The surface covered by this nanobody combined helices, loops and a strand on a bacterial gamma-glutamylcyclotransferase AIG2-like domain-containing protein. It offered aromatic side chains for packing, along with several charged ones. All structures and binding effects described here came from computation, and none was measured.

Target sequence: MKQYYLAYGSNLNLRQMEWRCPTAKAVGTAVIKDYELLFKGSKTGAYLTIEPKVGAEVPVAVWSVEPADEQRLDVYEGYPAFYYKAELDLPVRYFSGKTVARTAFVYIMHEERPLGLPSGSYVRTCLEGYRNFGFDESILLTALDNSRRVANESG

Starting nanobody: QVQLVQSGGGLVQAGGSLRLSCAASVRLSSINLIGWYRQAPGKQRELVADIDNGGSAAYADSGKGRFTISRDNAKNTVYLQMNRLKPEDTAVYYCHAFYFSDGPQHAWGQGTQVTVSS

Computed backbone of the complex, before any changes:
Amino acid sequence: MKQYYLAYGSNLNLRQMEWRCPTAKAVGTAVIKDYELLFKGSKTGAYLTIEPKVGAEVPVAVWSVEPADEQRLDVYEGYPAFYYKAELDLPVRYFSGKTVARTAFVYIMHEERPLGLPSGSYVRTCLEGYRNFGFDESILLTALDNSRRVANESG
Amino acid sequence: QVQLVQSGGGLVQAGGSLRLSCAASVRLSSINLIGWYRQAPGKQRELVADIDNGGSAAYADSGKGRFTISRDNAKNTVYLQMNRLKPEDTAVYYCHAFYFSDGPQHAWGQGTQVTVSS
């Protein structure tokens, strides 16, 4: 049975998703309202997540995934230890032109991790993904600027 | 941290077979996904096959039906059996491991040349 997956980070990158989830298909886009995009840290670097913030929005690609694709996503996301899964109901704008409400899952990093500075290569992968879907790149750059400000204030 | 040591490879006539080996410096149970990528001259590195900790394997279309990935947990080694080789399989083959150590980590083997002559 196919499921819908919301990608807001490096899995917006079409070449990456072709390799990670060969049976997944991008079917449209959506917006996660009242969430903000953040880079949060680990010893290996910072990676994208989303957390509640009234008035903010996060654009997402909507992928139709098979159970085997979800298993591979779980591996890449380090589920459940690094990211957990949540379900959202939201309108999906299909590339066909129609908009239909769908239940979809999304990976969210456990919130205790601090803001951190991502590697240049991770940012490039995510930025290519934004360009693939025509998303407003300022959303990604704002998340990066946020991490830079916190790093400067801590330093 | 994780080190991967490759062996196997070499020159083979079209239609022949090779088995590539990749020995890990840690138990395979600590590696979430392990497998093989390849890179031909002038091309991007591409997935060939991988296998997860639970034994589920995935294959790129280019080798599907001809290549088999397997693991030997006792030897901490994964194998890629490549049958009915074609000249377009000529590439450097890299073992790749994906694992978590307080975040995602990647390890790459040194690379093994596979050359398939027509």

Residues are numbered sequentially along each chain, not by an antibody scheme. In the starting model, binder L33 in CDR1 and F98 in CDR3 rested on the target's helical Y76, while binder F100 lay against target E77, G78 and F82. Further along CDR3, D102, P104 and Q105 between them reached target K43, T44, Y47, F82 and R113. Binder D50 in CDR2 formed a salt bridge with target R72, and framework Q44 hydrogen-bonded to target R15. Each variant was made from the working design, meaning the best binder up to that point.

## Variant 1: F100L+G103N

The CDR3 pair F100L+G103N came out behind the starting design in the prediction. Binder F100 had covered target E77, G78 and F82, while G103 had only grazed target S42, T44 and F82. The variant could not be placed reliably. Losing the ring or crowding the loop at the glycine could each have been responsible.

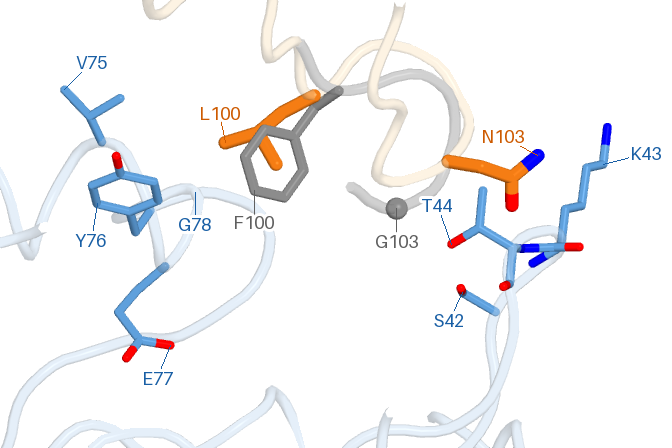
F100L+G103N laid onto the earlier pose, with old side chains in gray, new ones in orange, and target residues including T44, E77 and G78 in blue. Throughout, dashed lines are the polar contacts of just the one model drawn; the text goes by what most predictions agree on, which may be fewer bonds.

## Variant 2: L33V+F98P

Predicted affinity was lower with L33V+F98P. Both original binder residues had leaned on target Y76, and no dependable binding position emerged without them. Valine has a shorter reach than leucine, and proline lacks an aromatic face and restricts the backbone, so either might have loosened that packing.

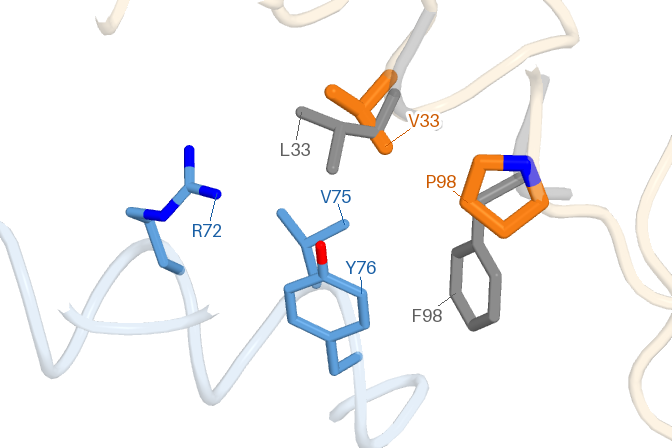
L33V+F98P laid onto the earlier pose beside target R72, V75 and Y76.

## Variant 3: F100W

F100W in CDR3 was expected to help, and this variant became the working design. Tryptophan kept the phenylalanine's contacts with target E77, G78 and F82, extended onto Y76, and hydrogen-bonded to the backbone of V75. The indole probably suited this spot because it combines a broader aromatic surface with an NH donor that phenylalanine lacks.

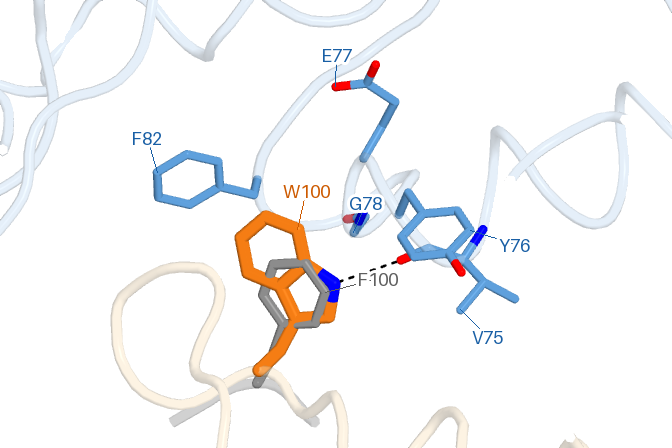
F100W with target V75, Y76, E77, G78 and F82.

## Variant 4: F98I

F98I in CDR3 was predicted to be harmful. In the working design, binder F98 lay against target V75 and Y76. With isoleucine, the nanobody adopted a different pose, in which this residue met target E18 instead. Hydrophobicity alone was apparently insufficient to hold the original arrangement.

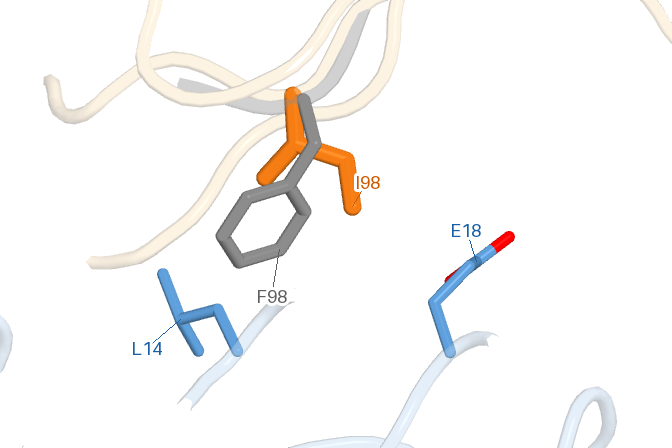
F98I near target L14 and E18, with the old binder laid onto the new pose.

## Variant 5: N32W+P104L

N32W+P104L fell far behind in the prediction. Binder N32 in CDR1 had just brushed target V75, whereas P104 in CDR3 had met target Y47 through packing and a backbone hydrogen bond. The variant gave no trustworthy pose. A bulky tryptophan may have crowded the helix, or losing proline may have relaxed the loop.

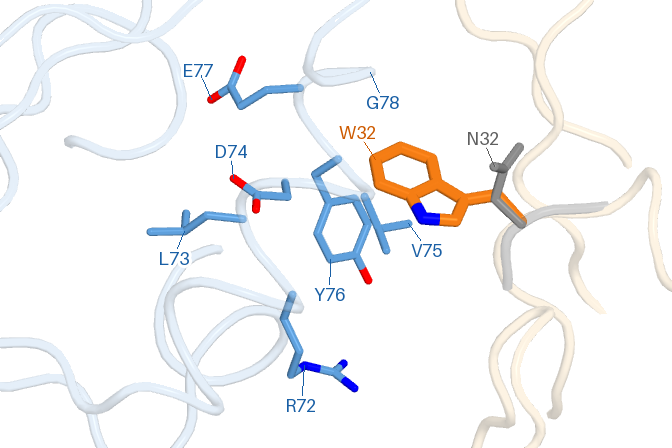
N32W laid onto the earlier pose along target R72 to G78.

## Variant 6: L33A

With L33A in CDR1, predicted affinity was much lower. The leucine had contacted target V75 and Y76, and the alanine variant found no convincing position on the target. Because this mutation stood alone, it suggested that the nonpolar bulk of leucine was an important support for the interface.

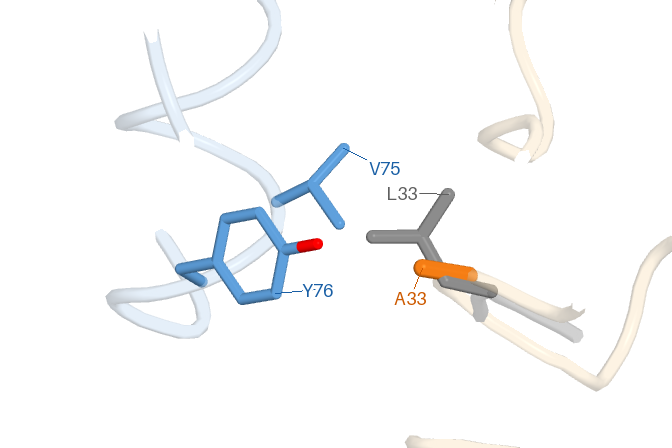
L33A beside target V75 and Y76.

## Variant 7: N32W+G103A

N32W+G103A was expected to hurt badly. Binder N32 and G103 had made only glancing contact with target V75 and F82, respectively, yet the variant could not be docked reliably. Lost contacts explained little. Both variants carrying N32W did very poorly, which was consistent with a lack of room there, but neither isolated it.

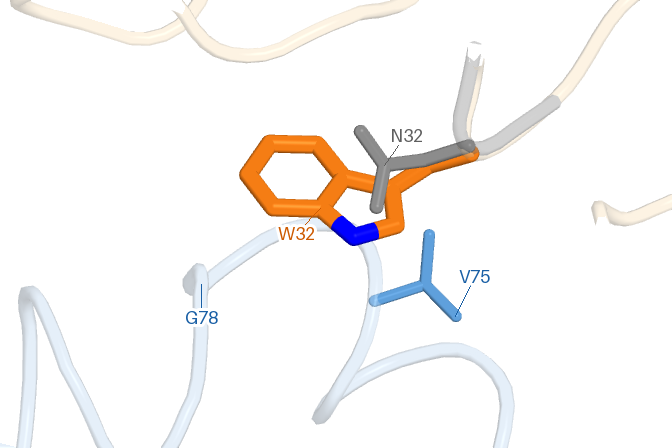
N32W laid onto the earlier pose near target V75 and G78.

## Variant 8: P104F

P104F in CDR3 was predicted to be very harmful. The proline had sat against target Y47 and formed a backbone hydrogen bond to it, whereas the new complex was too uncertain to interpret. Although phenylalanine can pack well with tyrosine, proline's compact shape and constrained backbone may have mattered more here.

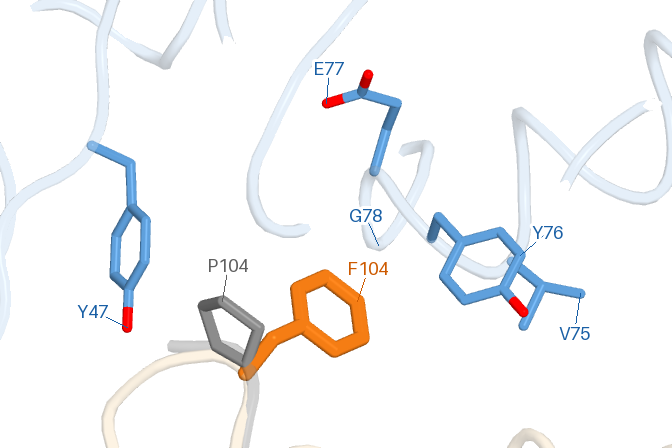
P104F laid onto the earlier pose near target Y47 and V75 to G78.

## Variant 9: L33I+F98K

The prediction put L33I+F98K far behind the working design. Binder L33 and F98 had jointly covered target V75 and Y76, and their replacements yielded no reliable pose. Lysine would bring a charge to a largely nonpolar patch, and isoleucine branches closer to the backbone than leucine. Either could have spoiled the fit.

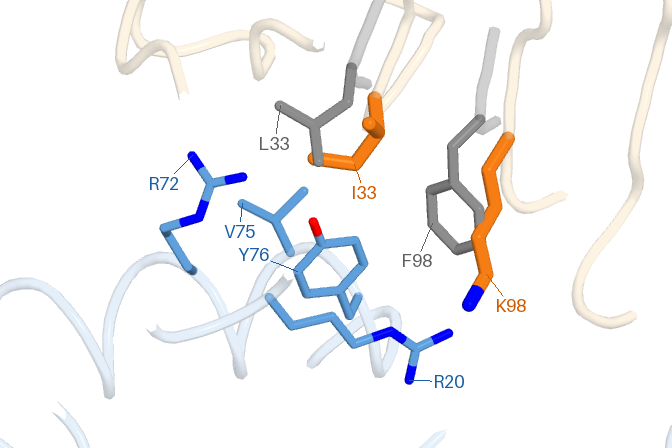
L33I+F98K with target R20, R72, V75 and Y76.

## Variant 10: L33R

L33R in CDR1 lowered predicted affinity. Arginine still lay against target Y76 but lost the leucine's contact with V75. Elsewhere, binder N32 settled onto target V75, and binder D102 gained a backbone hydrogen bond to target S42, without making up the difference. Arginine's aliphatic stem may have partly imitated leucine, which would explain a smaller penalty than alanine's.

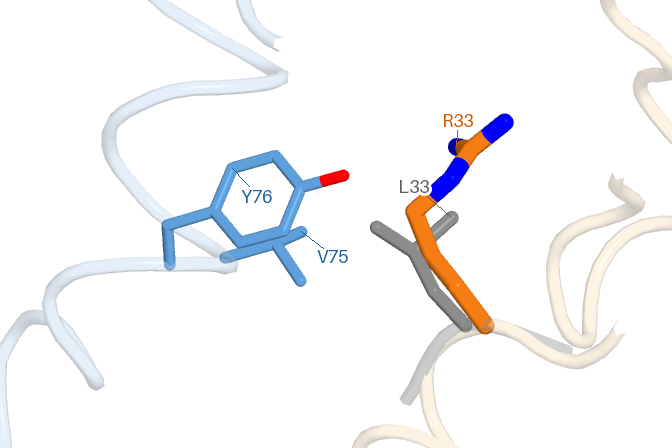
L33R beside target V75 and Y76.

## Variant 11: F98W

F98W in CDR3 was expected to hurt severely. Phenylalanine had fitted against target V75 and Y76, but tryptophan left the binding position unresolved. Taken with F98I, this suggested a need for phenylalanine's particular size and shape. The enlargement favored at binder position 100 did not transfer to position 98.

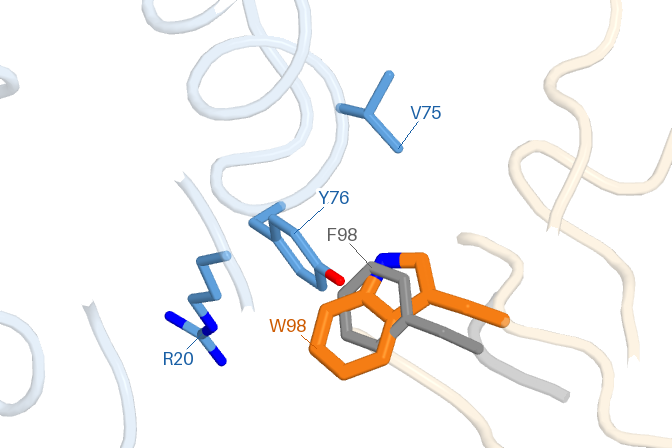
F98W with target R20, V75 and Y76.

## Variant 12: L33F+W100S

Predicted affinity was far lower for L33F+W100S. Binder L33 had touched target V75 and Y76, while W100 had spanned Y76, E77, G78 and F82 and hydrogen-bonded to the V75 backbone. No credible pose remained. Serine could hardly replace the indole's surface, although a larger ring at position 33 might also have contributed.

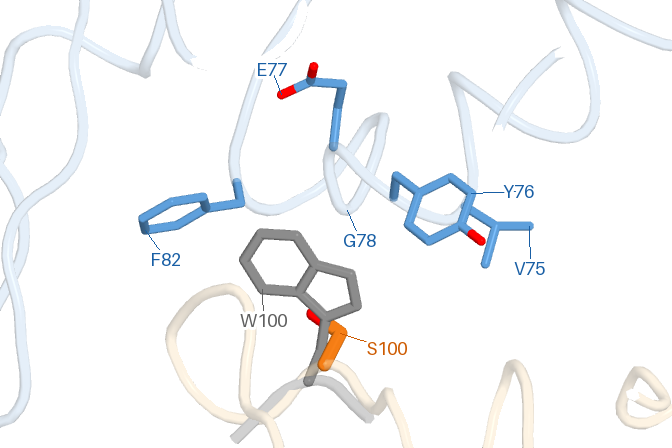
W100S with target V75, Y76, E77, G78 and F82.

## Variant 13: G54S

G54S in CDR2 came out ahead in the prediction and joined F100W in the working design. Neither glycine nor serine made a persistent contact with the target, so the contacts did not explain the gain. Serine may have restricted the loop's flexibility.

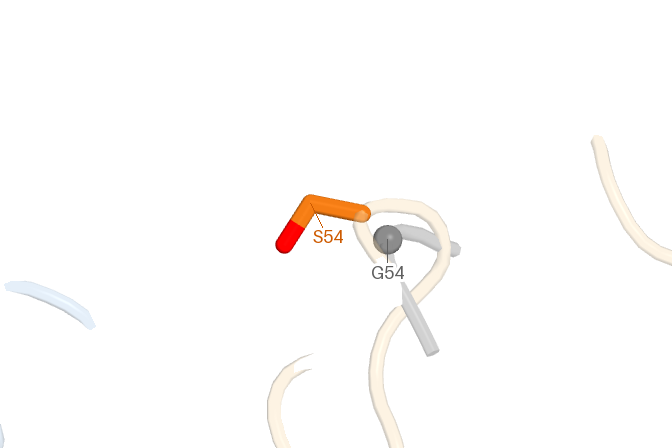
G54S, with no target residue close enough to be drawn.

## Variant 14: D52I+A58V

The CDR2 pair D52I+A58V was predicted to be helpful, and both mutations were carried forward. Binder D52 had lacked a steady partner, whereas I52 reached target V75. Binder A58 had only skimmed target R72, whereas V58 packed against R72 and P22. Binder D102 also gained packing with target T44. The branched nonpolar side chains plausibly enlarged the buried surface, though their separate contributions were unknown.

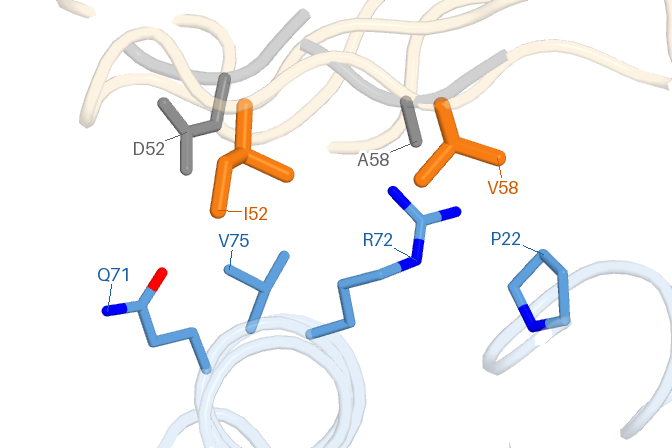
D52I+A58V with target P22, Q71, R72 and V75.

## Variant 15: I52V+D102T

I52V+D102T brought a steep drop in predicted affinity. The shorter V52 in CDR2 lost target V75 and only brushed R72. In CDR3, D102 had made backbone hydrogen bonds to target S42 and T44 and rested on T44, while T102 merely grazed S42, K43 and T44. Both regions loosened in the model, so neither mutation could take the blame alone.

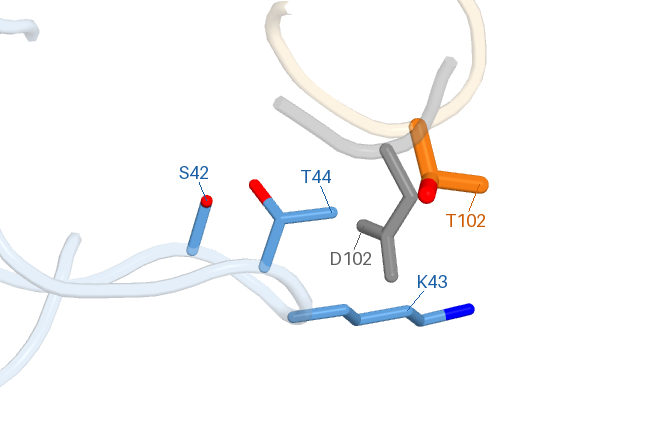
D102T beside target S42, K43 and T44.

## Variant 16: P104H

P104H in CDR3 came out far behind in the prediction. Histidine retained the proline's packing against target Y47, made a backbone hydrogen bond to it, and bonded to the backbone of target Y76. Binder W100 also gained a hydrogen bond to that backbone, and binder D102 engaged target K43. However, D102 lost its packing with target T44, as did framework L47 with target W19.

The contacts did not readily explain so large a penalty. Together with P104F, the result hinted that proline maintained a loop shape worth more than the added hydrogen bonds.

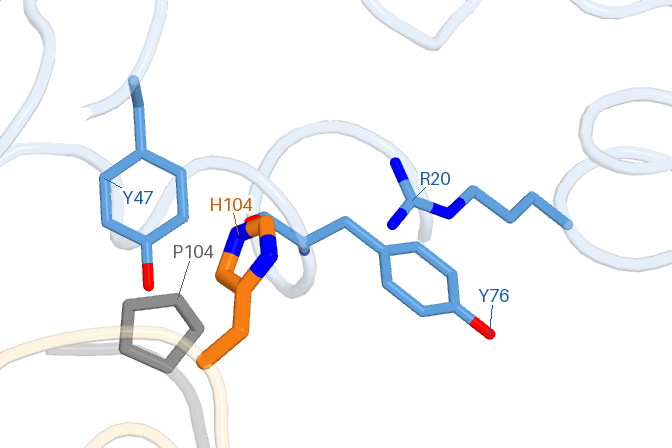
P104H with target R20, Y47 and Y76.

## Variant 17: S56H

S56H in CDR2 was predicted to be harmless but offered no clear gain, and it was not kept. Serine had lightly touched target Q71, whereas histidine lay against target A68. Binder I52 gained packing with target R72 and binder S54 a hydrogen bond to Q71, while binder D102 lost its packing with target T44. These changes may have offset one another.

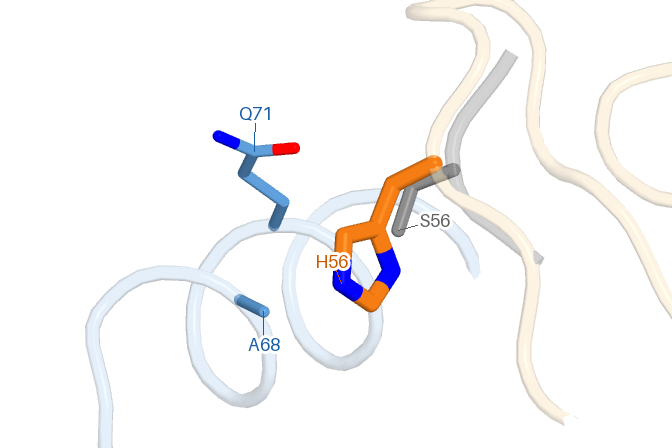
S56H near target A68 and Q71.

## The resulting design

The best design overall was variant 14, which carried D52I+G54S+A58V+F100W. It came out far ahead of the starting nanobody in the prediction, with a confidently modelled interface.

Final nanobody: QVQLVQSGGGLVQAGGSLRLSCAASVRLSSINLIGWYRQAPGKQRELVADIINSGSAVYADSGKGRFTISRDNAKNTVYLQMNRLKPEDTAVYYCHAFYWSDGPQHAWGQGTQVTVSS

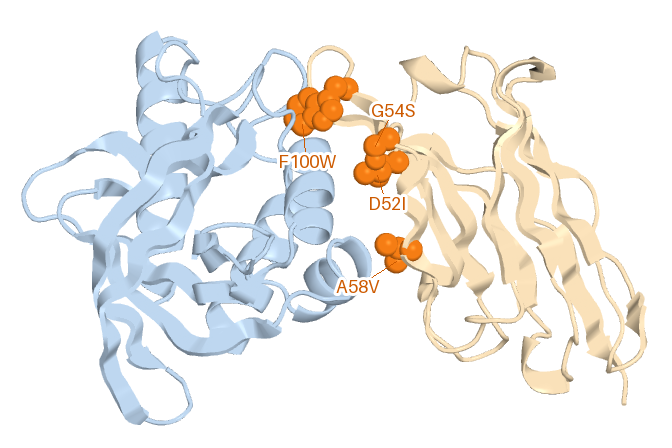
The whole final complex, with the target in pale blue, the binder in pale orange, and side chains that differ from the start as orange spheres.

The predictions favored closely fitted nonpolar packing around target V75 and Y76. That meant leucine at binder position 33, phenylalanine at 98, and tryptophan at 100, where the broad ring also donated a hydrogen bond to the target backbone. In CDR2 they favored isoleucine at 52 together with valine at 58, which covered target V75, P22 and R72, and serine at 54 for reasons the contacts left open.

Around this core, the preferred model kept binder P104 against target Y47 and the backbone of binder D102 bonded to target S42 and T44. Binder D50 paired with target R72, framework Y37 and L47 rested on target W19, and framework Q44 and R45 hydrogen-bonded to target R15. D50 and those framework residues were never mutated, so their importance was untested.

The predictions argued against shrinking or charging binder position 33, putting isoleucine or tryptophan at 98, and trading proline at 104 for a larger side chain, even one that added hydrogen bonds. Extra bulk at 32 or 103, smaller residues at 52 or 100, and threonine at 102 also looked unfavorable, although those changes were seen only in paired mutations.